# Refining a Minibinder Against a Uma2 Family Endonuclease

The target is a Uma2 family endonuclease from Cyanophyceae, or possibly one domain of it.

Target sequence: MSRNLLVALYTGLKNQPYAVFVTDQRLWIPECQIATYPDIMVVSEPLTCQEGRKDTLINPVLITEVLSSSTANYDREEKFAAYRTIATFQEYLLISQERLYIEHFQKEGDHWLFTAYETDTIIHLNSLRVEVEIADIYNKVIFS

Starting binder: GVKIAPIPVPAKYDKKTKKATAKLKVKFADGSESEVEKEWNESEIEAPKKAPLTNFMFFDKKNELVFVAKIDFKNLQ

Backbone model:
């Protein structure tokens, strides 16, 4: 899932000022004084680092988390709340690994648009002007 | 976390443009207001078998969820 989404985002964003990161990129959230490691993160160029830490970014636009049963509520509630304090943060994807299921939160002015996808379709990442097919995200994925 | 019951908002379908629209006005306890109008193309709501669950979520200045509107696509006319 993460690799499939990385390929789709990298290809779709090739000619736009964004960098795409998978798994091991540290994100700092100043308002909450915490760090996270999103499964996928799209960051505006030029990259903005935490003061004194060149290995840590602070300007994500899209964050994606792959859900597990133990972390799903935390990802929907506390993590999402922390990420909403980041001024650049526009889009949040929560991807199930148990079934074809994706939650998409998209910032639209003074509110967020939530969409829960249960079938193959196209997700419009409007802040990034890119589209992702759900079937591509789940390509060759076997659910347990 | 505070649990918020979604308030249903019907979408209206325009056969000429083949688009669904939803409109709502929200008044918050602090006296502020929000007015939202959103459109969906027919392809965005013709997901196989059923339209995706779609909500507008509103957070206050303290970053707390205060209102949820659930868009109802089932009653398109």
């Amino acid at each position: 899932m993460s690799r499939n989404l990385l390929v789709a985002l990298y290809t779709g964003l090739k000619n736009q000022p964004y960098a795409v990161f998978v798994t091991d990129q540290r994100l700092w959230i100043p308002e909450c004084q915490i760090a996270t490691y999103p499964d996928i993160m799209v960051v505006s160029e030029p990259l903005t680092c935490q003061e004194g830490r060149k290995d840590t970014l602070i300007n994500p636009v899209l964050i994606t988390e792959v859900l597990s049963s133990s972390t799903a509520n935390y990802d929907r509630e506390e993590k999402f709340a922390a990420y909403r304090t980041i001024a650049t943060f526009q889009e949040y994807l929560l991807i199930s690994q148990e079934r074809l299921y994706i939650e998409h939160f998209q910032k639209e002015g003074d509110h967020w648009l939530f969409t829960a996808y249960e079938t193959d379709t196209i997700i419009h990442l409007n802040s990034l002007r890119v589209e992702v097919e759900i079937a591509d995200i789940y390509n060759k994925v076997i659910f347990s | 976390g505070v649990k918020i019951a979604p308030i249903p908002v019907p979408a209206k379908y325009d056969k000429k443009t083949k688009k669904a629209t939803a409109k709502l006005k929200v008044k918050f306890a602090d006296g502020s207001e929000s007015e939202v109008e959103k459109e969906w193309n027919e392809s965005e709501i013709e997901a196989p078998k059923k339209a995706p669950l779609t909500n507008f979520m509103f957070f206050d200045k303290k970053n707390e969820l205060v209102f949820v509107a659930k868009i109802d696509f089932k009653n398109l006319q």

Nothing here is measured: every structure and outcome is a computational prediction.

## Round 1: V36→T

What happens when the binder's V36, in strand 3, becomes threonine?

Result: Predicted binding is reduced, and the starting design remains the baseline. The more polar threonine still rests against target H111. Elsewhere, binder T54 and M57 gain contacts, but binder L53 loses its hold on target F114 and A116, including a backbone hydrogen bond, which may be the greater cost.

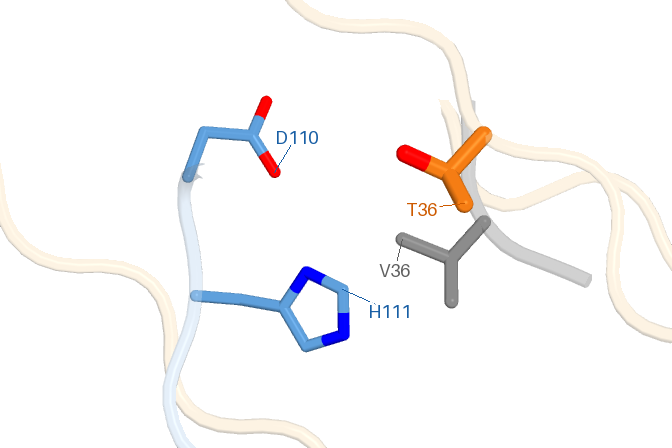
V36→T near target D110 and H111, with the old side chain gray, the new one orange and target residues blue. In every panel, a dashed line is a polar contact in that particular model; the text counts only contacts that most of the models share.

## Round 2: K50→R and N63→E

How does the binder fare with arginine in helix 1 and glutamate at loop position 63?

Result: The pair is predicted to be tolerated, but is not kept. K50 only grazes target E118, and arginine finds no steady partner. Glutamate trades asparagine's side-chain hydrogen bonds to target R84 and the A81 backbone for a salt bridge with R84, plausibly an even exchange.

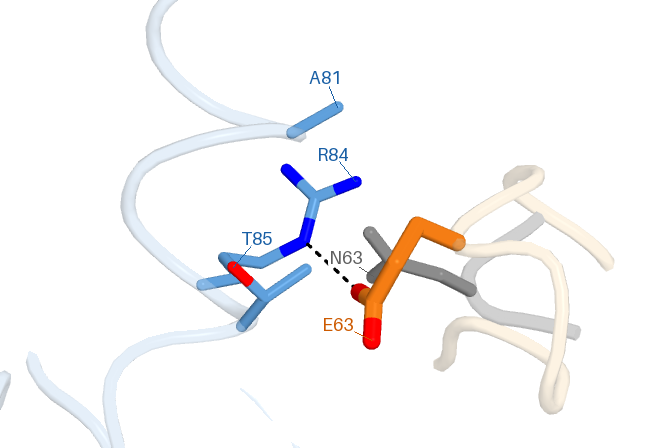
N63→E beside target A81, R84 and T85.

## Round 3: K50→L

What does a hydrophobic leucine do at helix position 50?

Result: It underperforms in silico and is dropped. A glancing contact shifts from target E118 to T119, and binder N63 stops packing against target R84. Losing a positive charge near the acidic E118 may contribute.

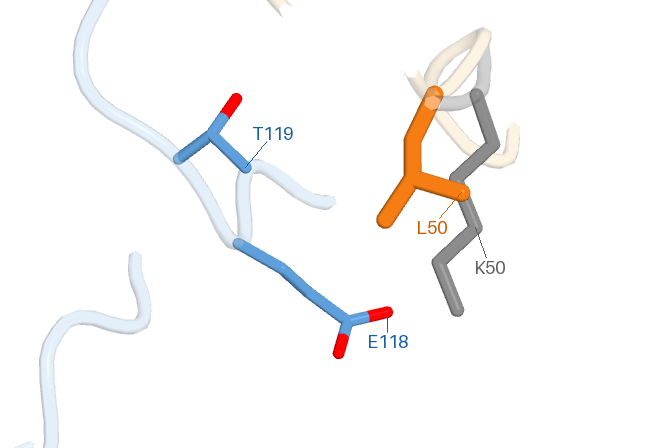
K50→L near target E118 and T119.

## Round 4: P6→E and P48→R

What follows when two binder prolines give way to charged residues?

Result: The variant outperforms the baseline in silico and replaces it. Loop position 6 has no steady target contact either way. In helix 1, P48 only brushes target T119 and D120, whereas the long arginine hydrogen-bonds to target T115.

Binder W40 also meets target L113, and binder S43 and E44 engage target H124, although binder P52, L53 and N63 lose some packing. Closer engagement of the helix is a likely explanation, but neither substitution is tested alone.

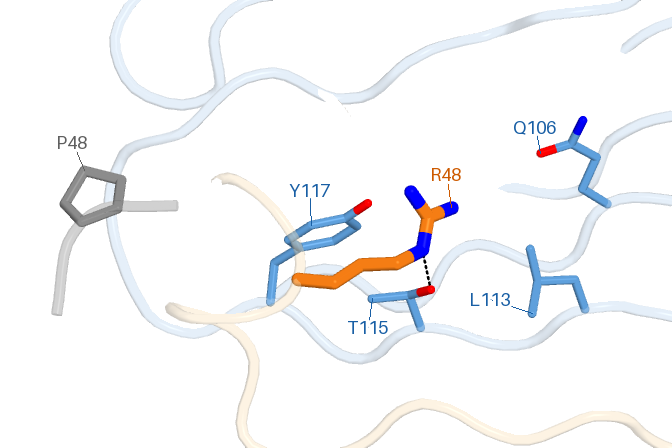
P48→R near target Q106, L113, T115 and Y117, with the old binder overlaid on the new pose.

## Round 5: S34→D, F56→D and F59→V

How do two aspartates and a valine in strands 3 and 4 affect the design?

Result: The predicted loss is large, and the set is discarded. The binder can no longer be placed reliably, so only the old contacts offer clues. S34 hydrogen-bonds to target D110, which aspartate could repel. F56 lies against target H111 and L113, and F59 against target R84 and W112; smaller replacements probably cannot cover those surfaces.

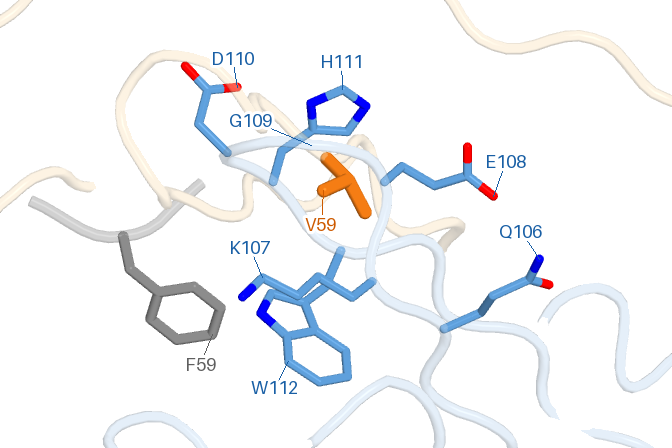
F59→V overlaid on the earlier pose, with target residues Q106 through W112.

## Round 6: A47→N

What comes of putting asparagine at position 47 in helix 1?

Result: This design is predicted to bind more weakly, so alanine stays. A47 nestles against target T121, while asparagine hydrogen-bonds to T121 and H124. However, the contacts that binder W40, S43 and E44 gained in round 4 vanish, suggesting that the new bonds displace more useful interactions.

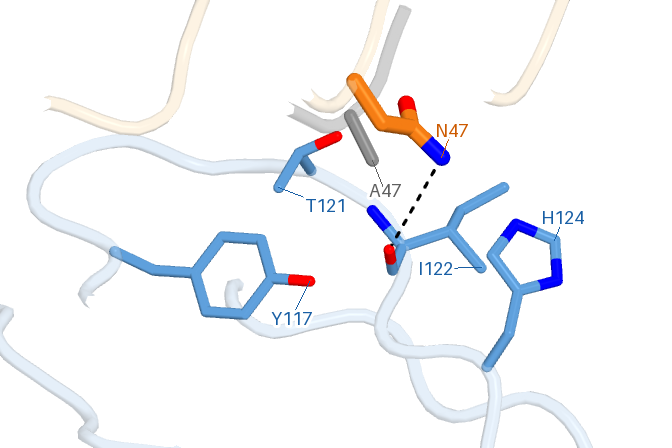
A47→N among target Y117, T121, I122 and H124.

## Round 7: D60→N

Does neutralizing the binder's loop residue D60 matter?

Result: Predicted binding is essentially unchanged, and the baseline stands. Neither side chain contacts the target steadily, which may explain the indifference.

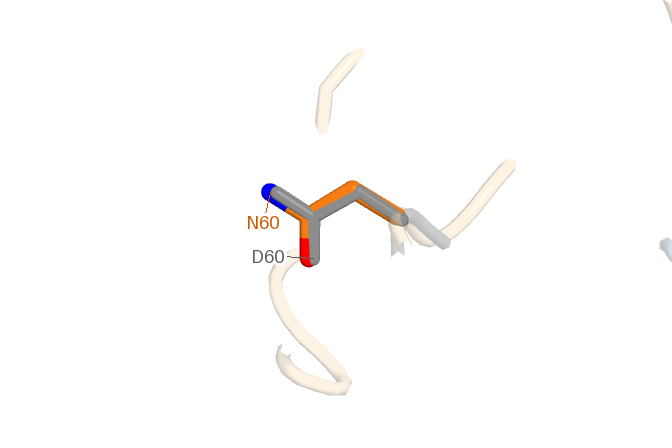
D60→N, with no target residue close enough to draw.

## Round 8: W40→F, A51→S and N63→I

What is the effect of a smaller ring in strand 3 together with two loop substitutions?

Result: The combination is predicted to be severely damaging and is rejected. No dependable binding arrangement emerges. In the baseline, W40 leans on target L113 and A51 on target Y117, and both contacts could suffer. Isoleucine also lacks the amide that N63 offers target A81 and R84. The blame cannot be apportioned.

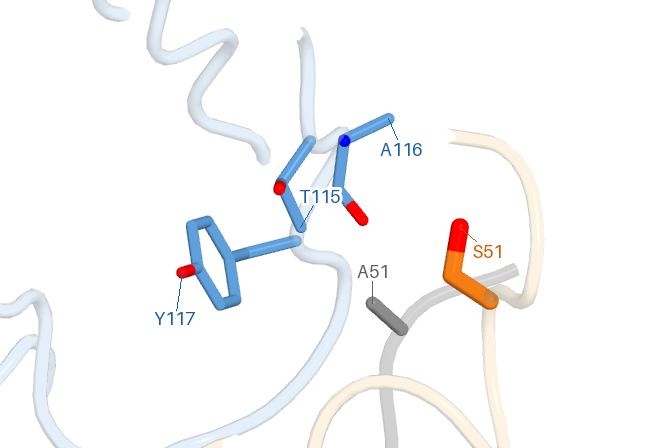
A51→S superimposed on the earlier pose, near target T115, A116 and Y117.

## Round 9: R48→F and N63→W

How do aromatic rings behave at helix position 48 and loop position 63?

Result: Predicted binding is sharply reduced, and neither is retained. The complex becomes too uncertain to interpret. Phenylalanine cannot reproduce R48's hydrogen bond to target T115, and tryptophan may be too bulky for N63's place beside target A81 and R84.

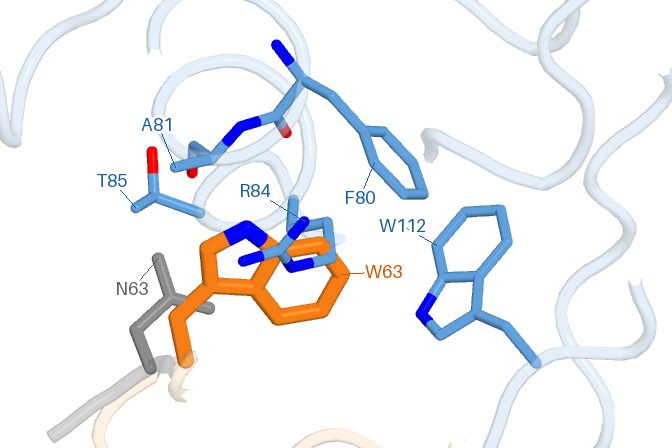
N63→W overlaid on the earlier pose, among target F80, A81, R84, T85 and W112.

## Round 10: A11→L

What happens when the binder's loop residue A11 grows into leucine?

Result: The substitution is predicted to be advantageous and joins the baseline. Neither residue has a steady target partner, and binder A47 loses its packing against target T121. The contacts do not explain this gain.

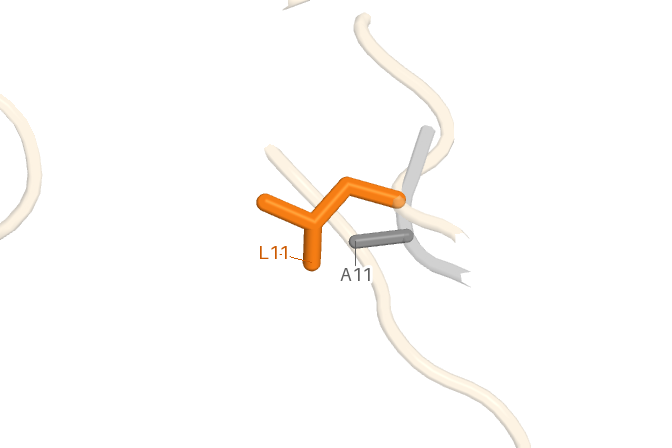
A11→L, with no target residue near enough to show.

## Round 11: F59→L and N63→V

How does the design respond to aliphatic side chains at positions 59 and 63?

Result: It underperforms badly in silico, leaving the baseline intact. Its placement on the target is unreliable. Leucine lacks the flat ring that F59, in strand 4, sets against target R84 and W112, and valine lacks N63's amide. Together they may undo the binder's grip around R84.

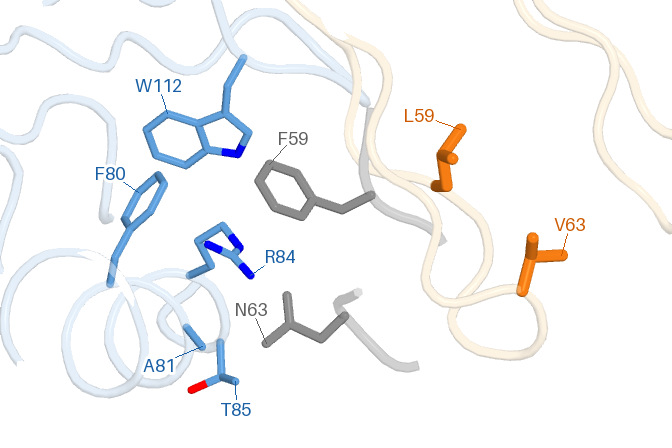
F59→L and N63→V superimposed on the earlier pose, near target A81, R84 and W112.

## Round 12: D60→N

What does this loop substitution do now that the binder carries L11?

Result: There is no clear predicted gain or loss, so it is not adopted. Position 60 again has no lasting target contact, charged or neutral.

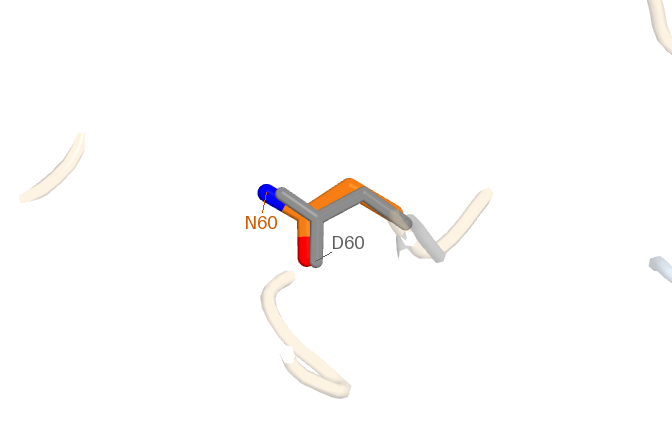
D60→N, without any target residue within drawing range.

## Round 13: K38→N, A47→Y and N63→M

What follows from changing strand 3, helix 1 and loop position 63 at once?

Result: A large predicted loss rules out the set, and no trustworthy complex remains. Asparagine forfeits K38's salt bridge with target E108. Tyrosine may crowd the spot where A47 skims target Y117, T121, I122 and H124. Methionine cannot replace N63's side-chain hydrogen bonds. Any of these could contribute.

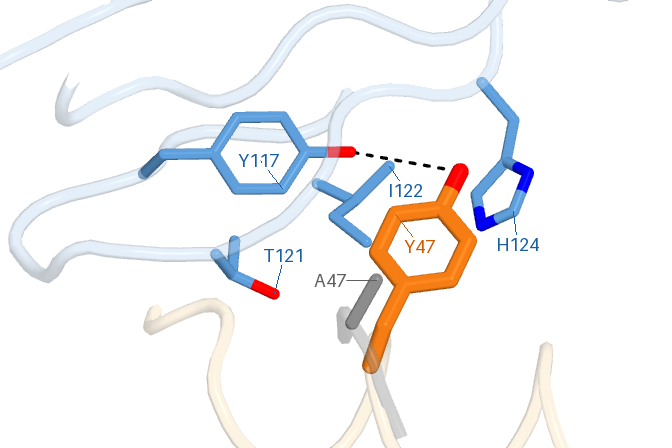
A47→Y with target Y117, T121, I122 and H124.

## Round 14: S43→D, P52→N and N63→G

How do aspartate in helix 1 and asparagine and glycine in the loops compare with the baseline?

Result: Weaker binding is predicted, and all three are dropped. Aspartate loses S43's hydrogen bond to target H124, and glycine keeps only N63's backbone bond to target R84. Position 52 stays against target E118 and exchanges packing with target A116 for a backbone hydrogen bond. Binder K50 now meets target T121, but the additions apparently fail to offset the losses.

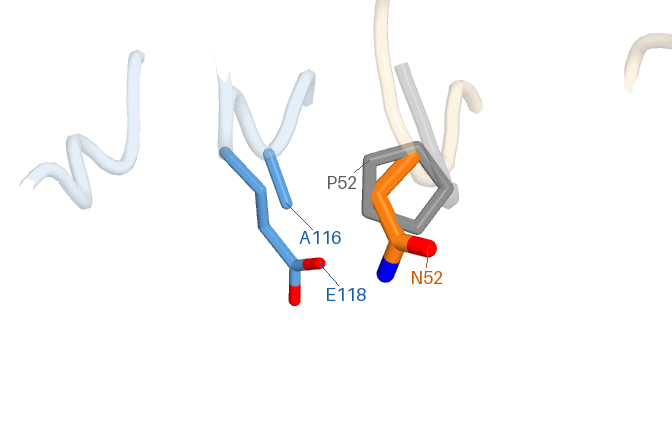
P52→N beside target A116 and E118.

## Round 15: N55→I, D60→N and K70→P

What happens with isoleucine in strand 4, a neutral loop residue 60 and proline in strand 5?

Result: The variant is predicted to bind more tightly and becomes the baseline. Position 55 keeps its backbone hydrogen bond and packing with target F114, while 60 and 70 remain without steady partners. Binder A47, T54 and M57 gain packing against target T121, L113 and W112, respectively.

Isoleucine favors strands and suits an aromatic neighbor, making it a plausible contributor. D60→N alone made little difference earlier, but the effects of I55 and P70 cannot be separated.

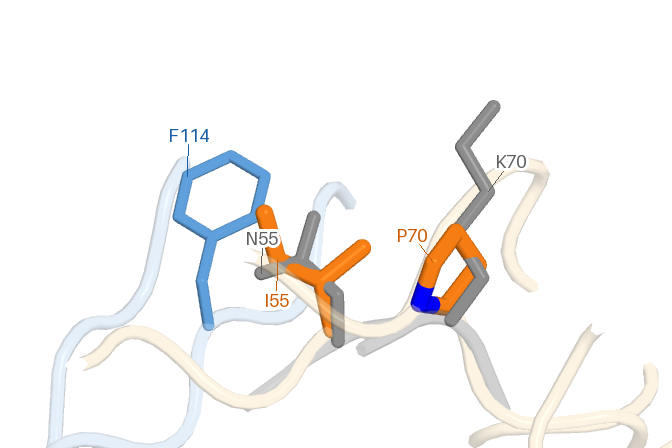
N55→I and K70→P, shown with target F114.

## Round 16: S34→R

What does arginine do at position 34 in strand 3?

Result: Predicted binding is about the same, so serine remains. S34 hydrogen-bonds to target D110; arginine lies against that residue and bonds to its backbone. No salt bridge appears despite the opposite charges, so one modest interaction seems to replace another.

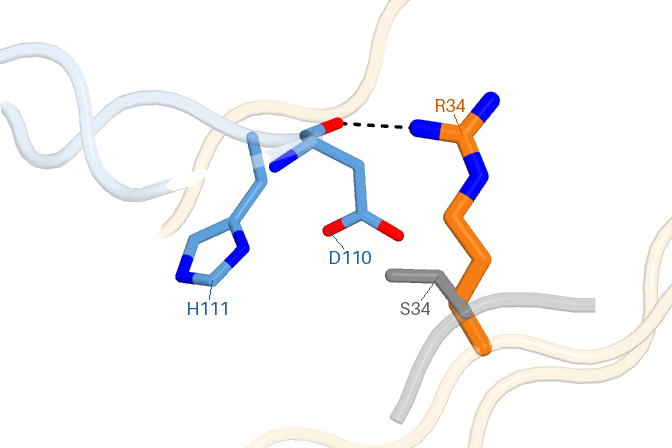
S34→R next to target D110 and H111.

## Round 17: F58→S and N63→A

How does the binder fare with smaller residues at strand position 58 and loop position 63?

Result: The pair underperforms in silico and is set aside. Serine replaces F58's ring contact with target H111 by a hydrogen bond, while alanine retains only the backbone bond to target R84. Binder S34, V36 and F59 gain contacts, but A47 and F56 lose packing against target T121 and H111, respectively. Either substitution could be responsible.

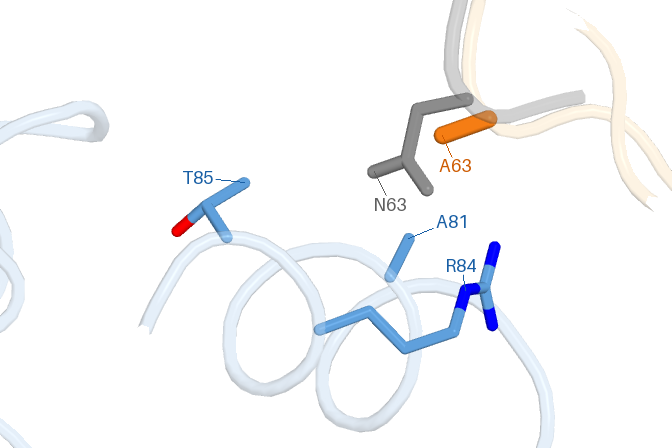
N63→A beside target A81, R84 and T85.

## The resulting design

The best design comes from round 15 and far outperforms the start in silico. It carries P6→E, A11→L, P48→R, N55→I, D60→N and K70→P, and its interface is modelled with confidence.

Final binder: GVKIAEIPVPLKYDKKTKKATAKLKVKFADGSESEVEKEWNESEIEARKKAPLTIFMFFNKKNELVFVAPIDFKNLQ

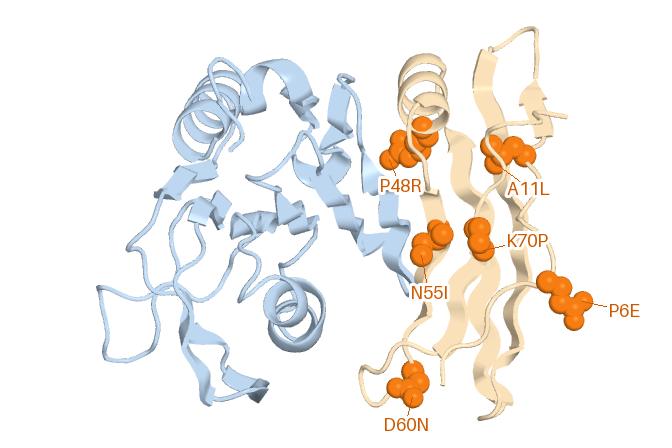
The final complex, with the target pale blue, the binder pale orange and side chains that differ from the start as orange spheres.

## What this target wants from a binder

The predictions favor a strand that pairs with the target's own: binder L53, I55 and M57 form backbone hydrogen bonds with target A116, F114 and W112. Their hydrophobic side chains, with aromatic F56, F58 and F59, cover target F105, H111 through F114, and R84. Binder V36 and W40 add neighboring packing.

Around this core, the favored binder has polar anchors: positive K38 for target E108, small S43 for target H124, long R48 for target T115, and N63's amide for target A81 and R84. Position 63 is never changed alone, but only the variant with glutamate there holds its ground.

The predictions argue against stripping the aromatic rings, enlarging A47, placing threonine at 36 or leucine at 50, and making 63 hydrophobic or tiny, though the evidence on the rings and on 63 comes from combined substitutions.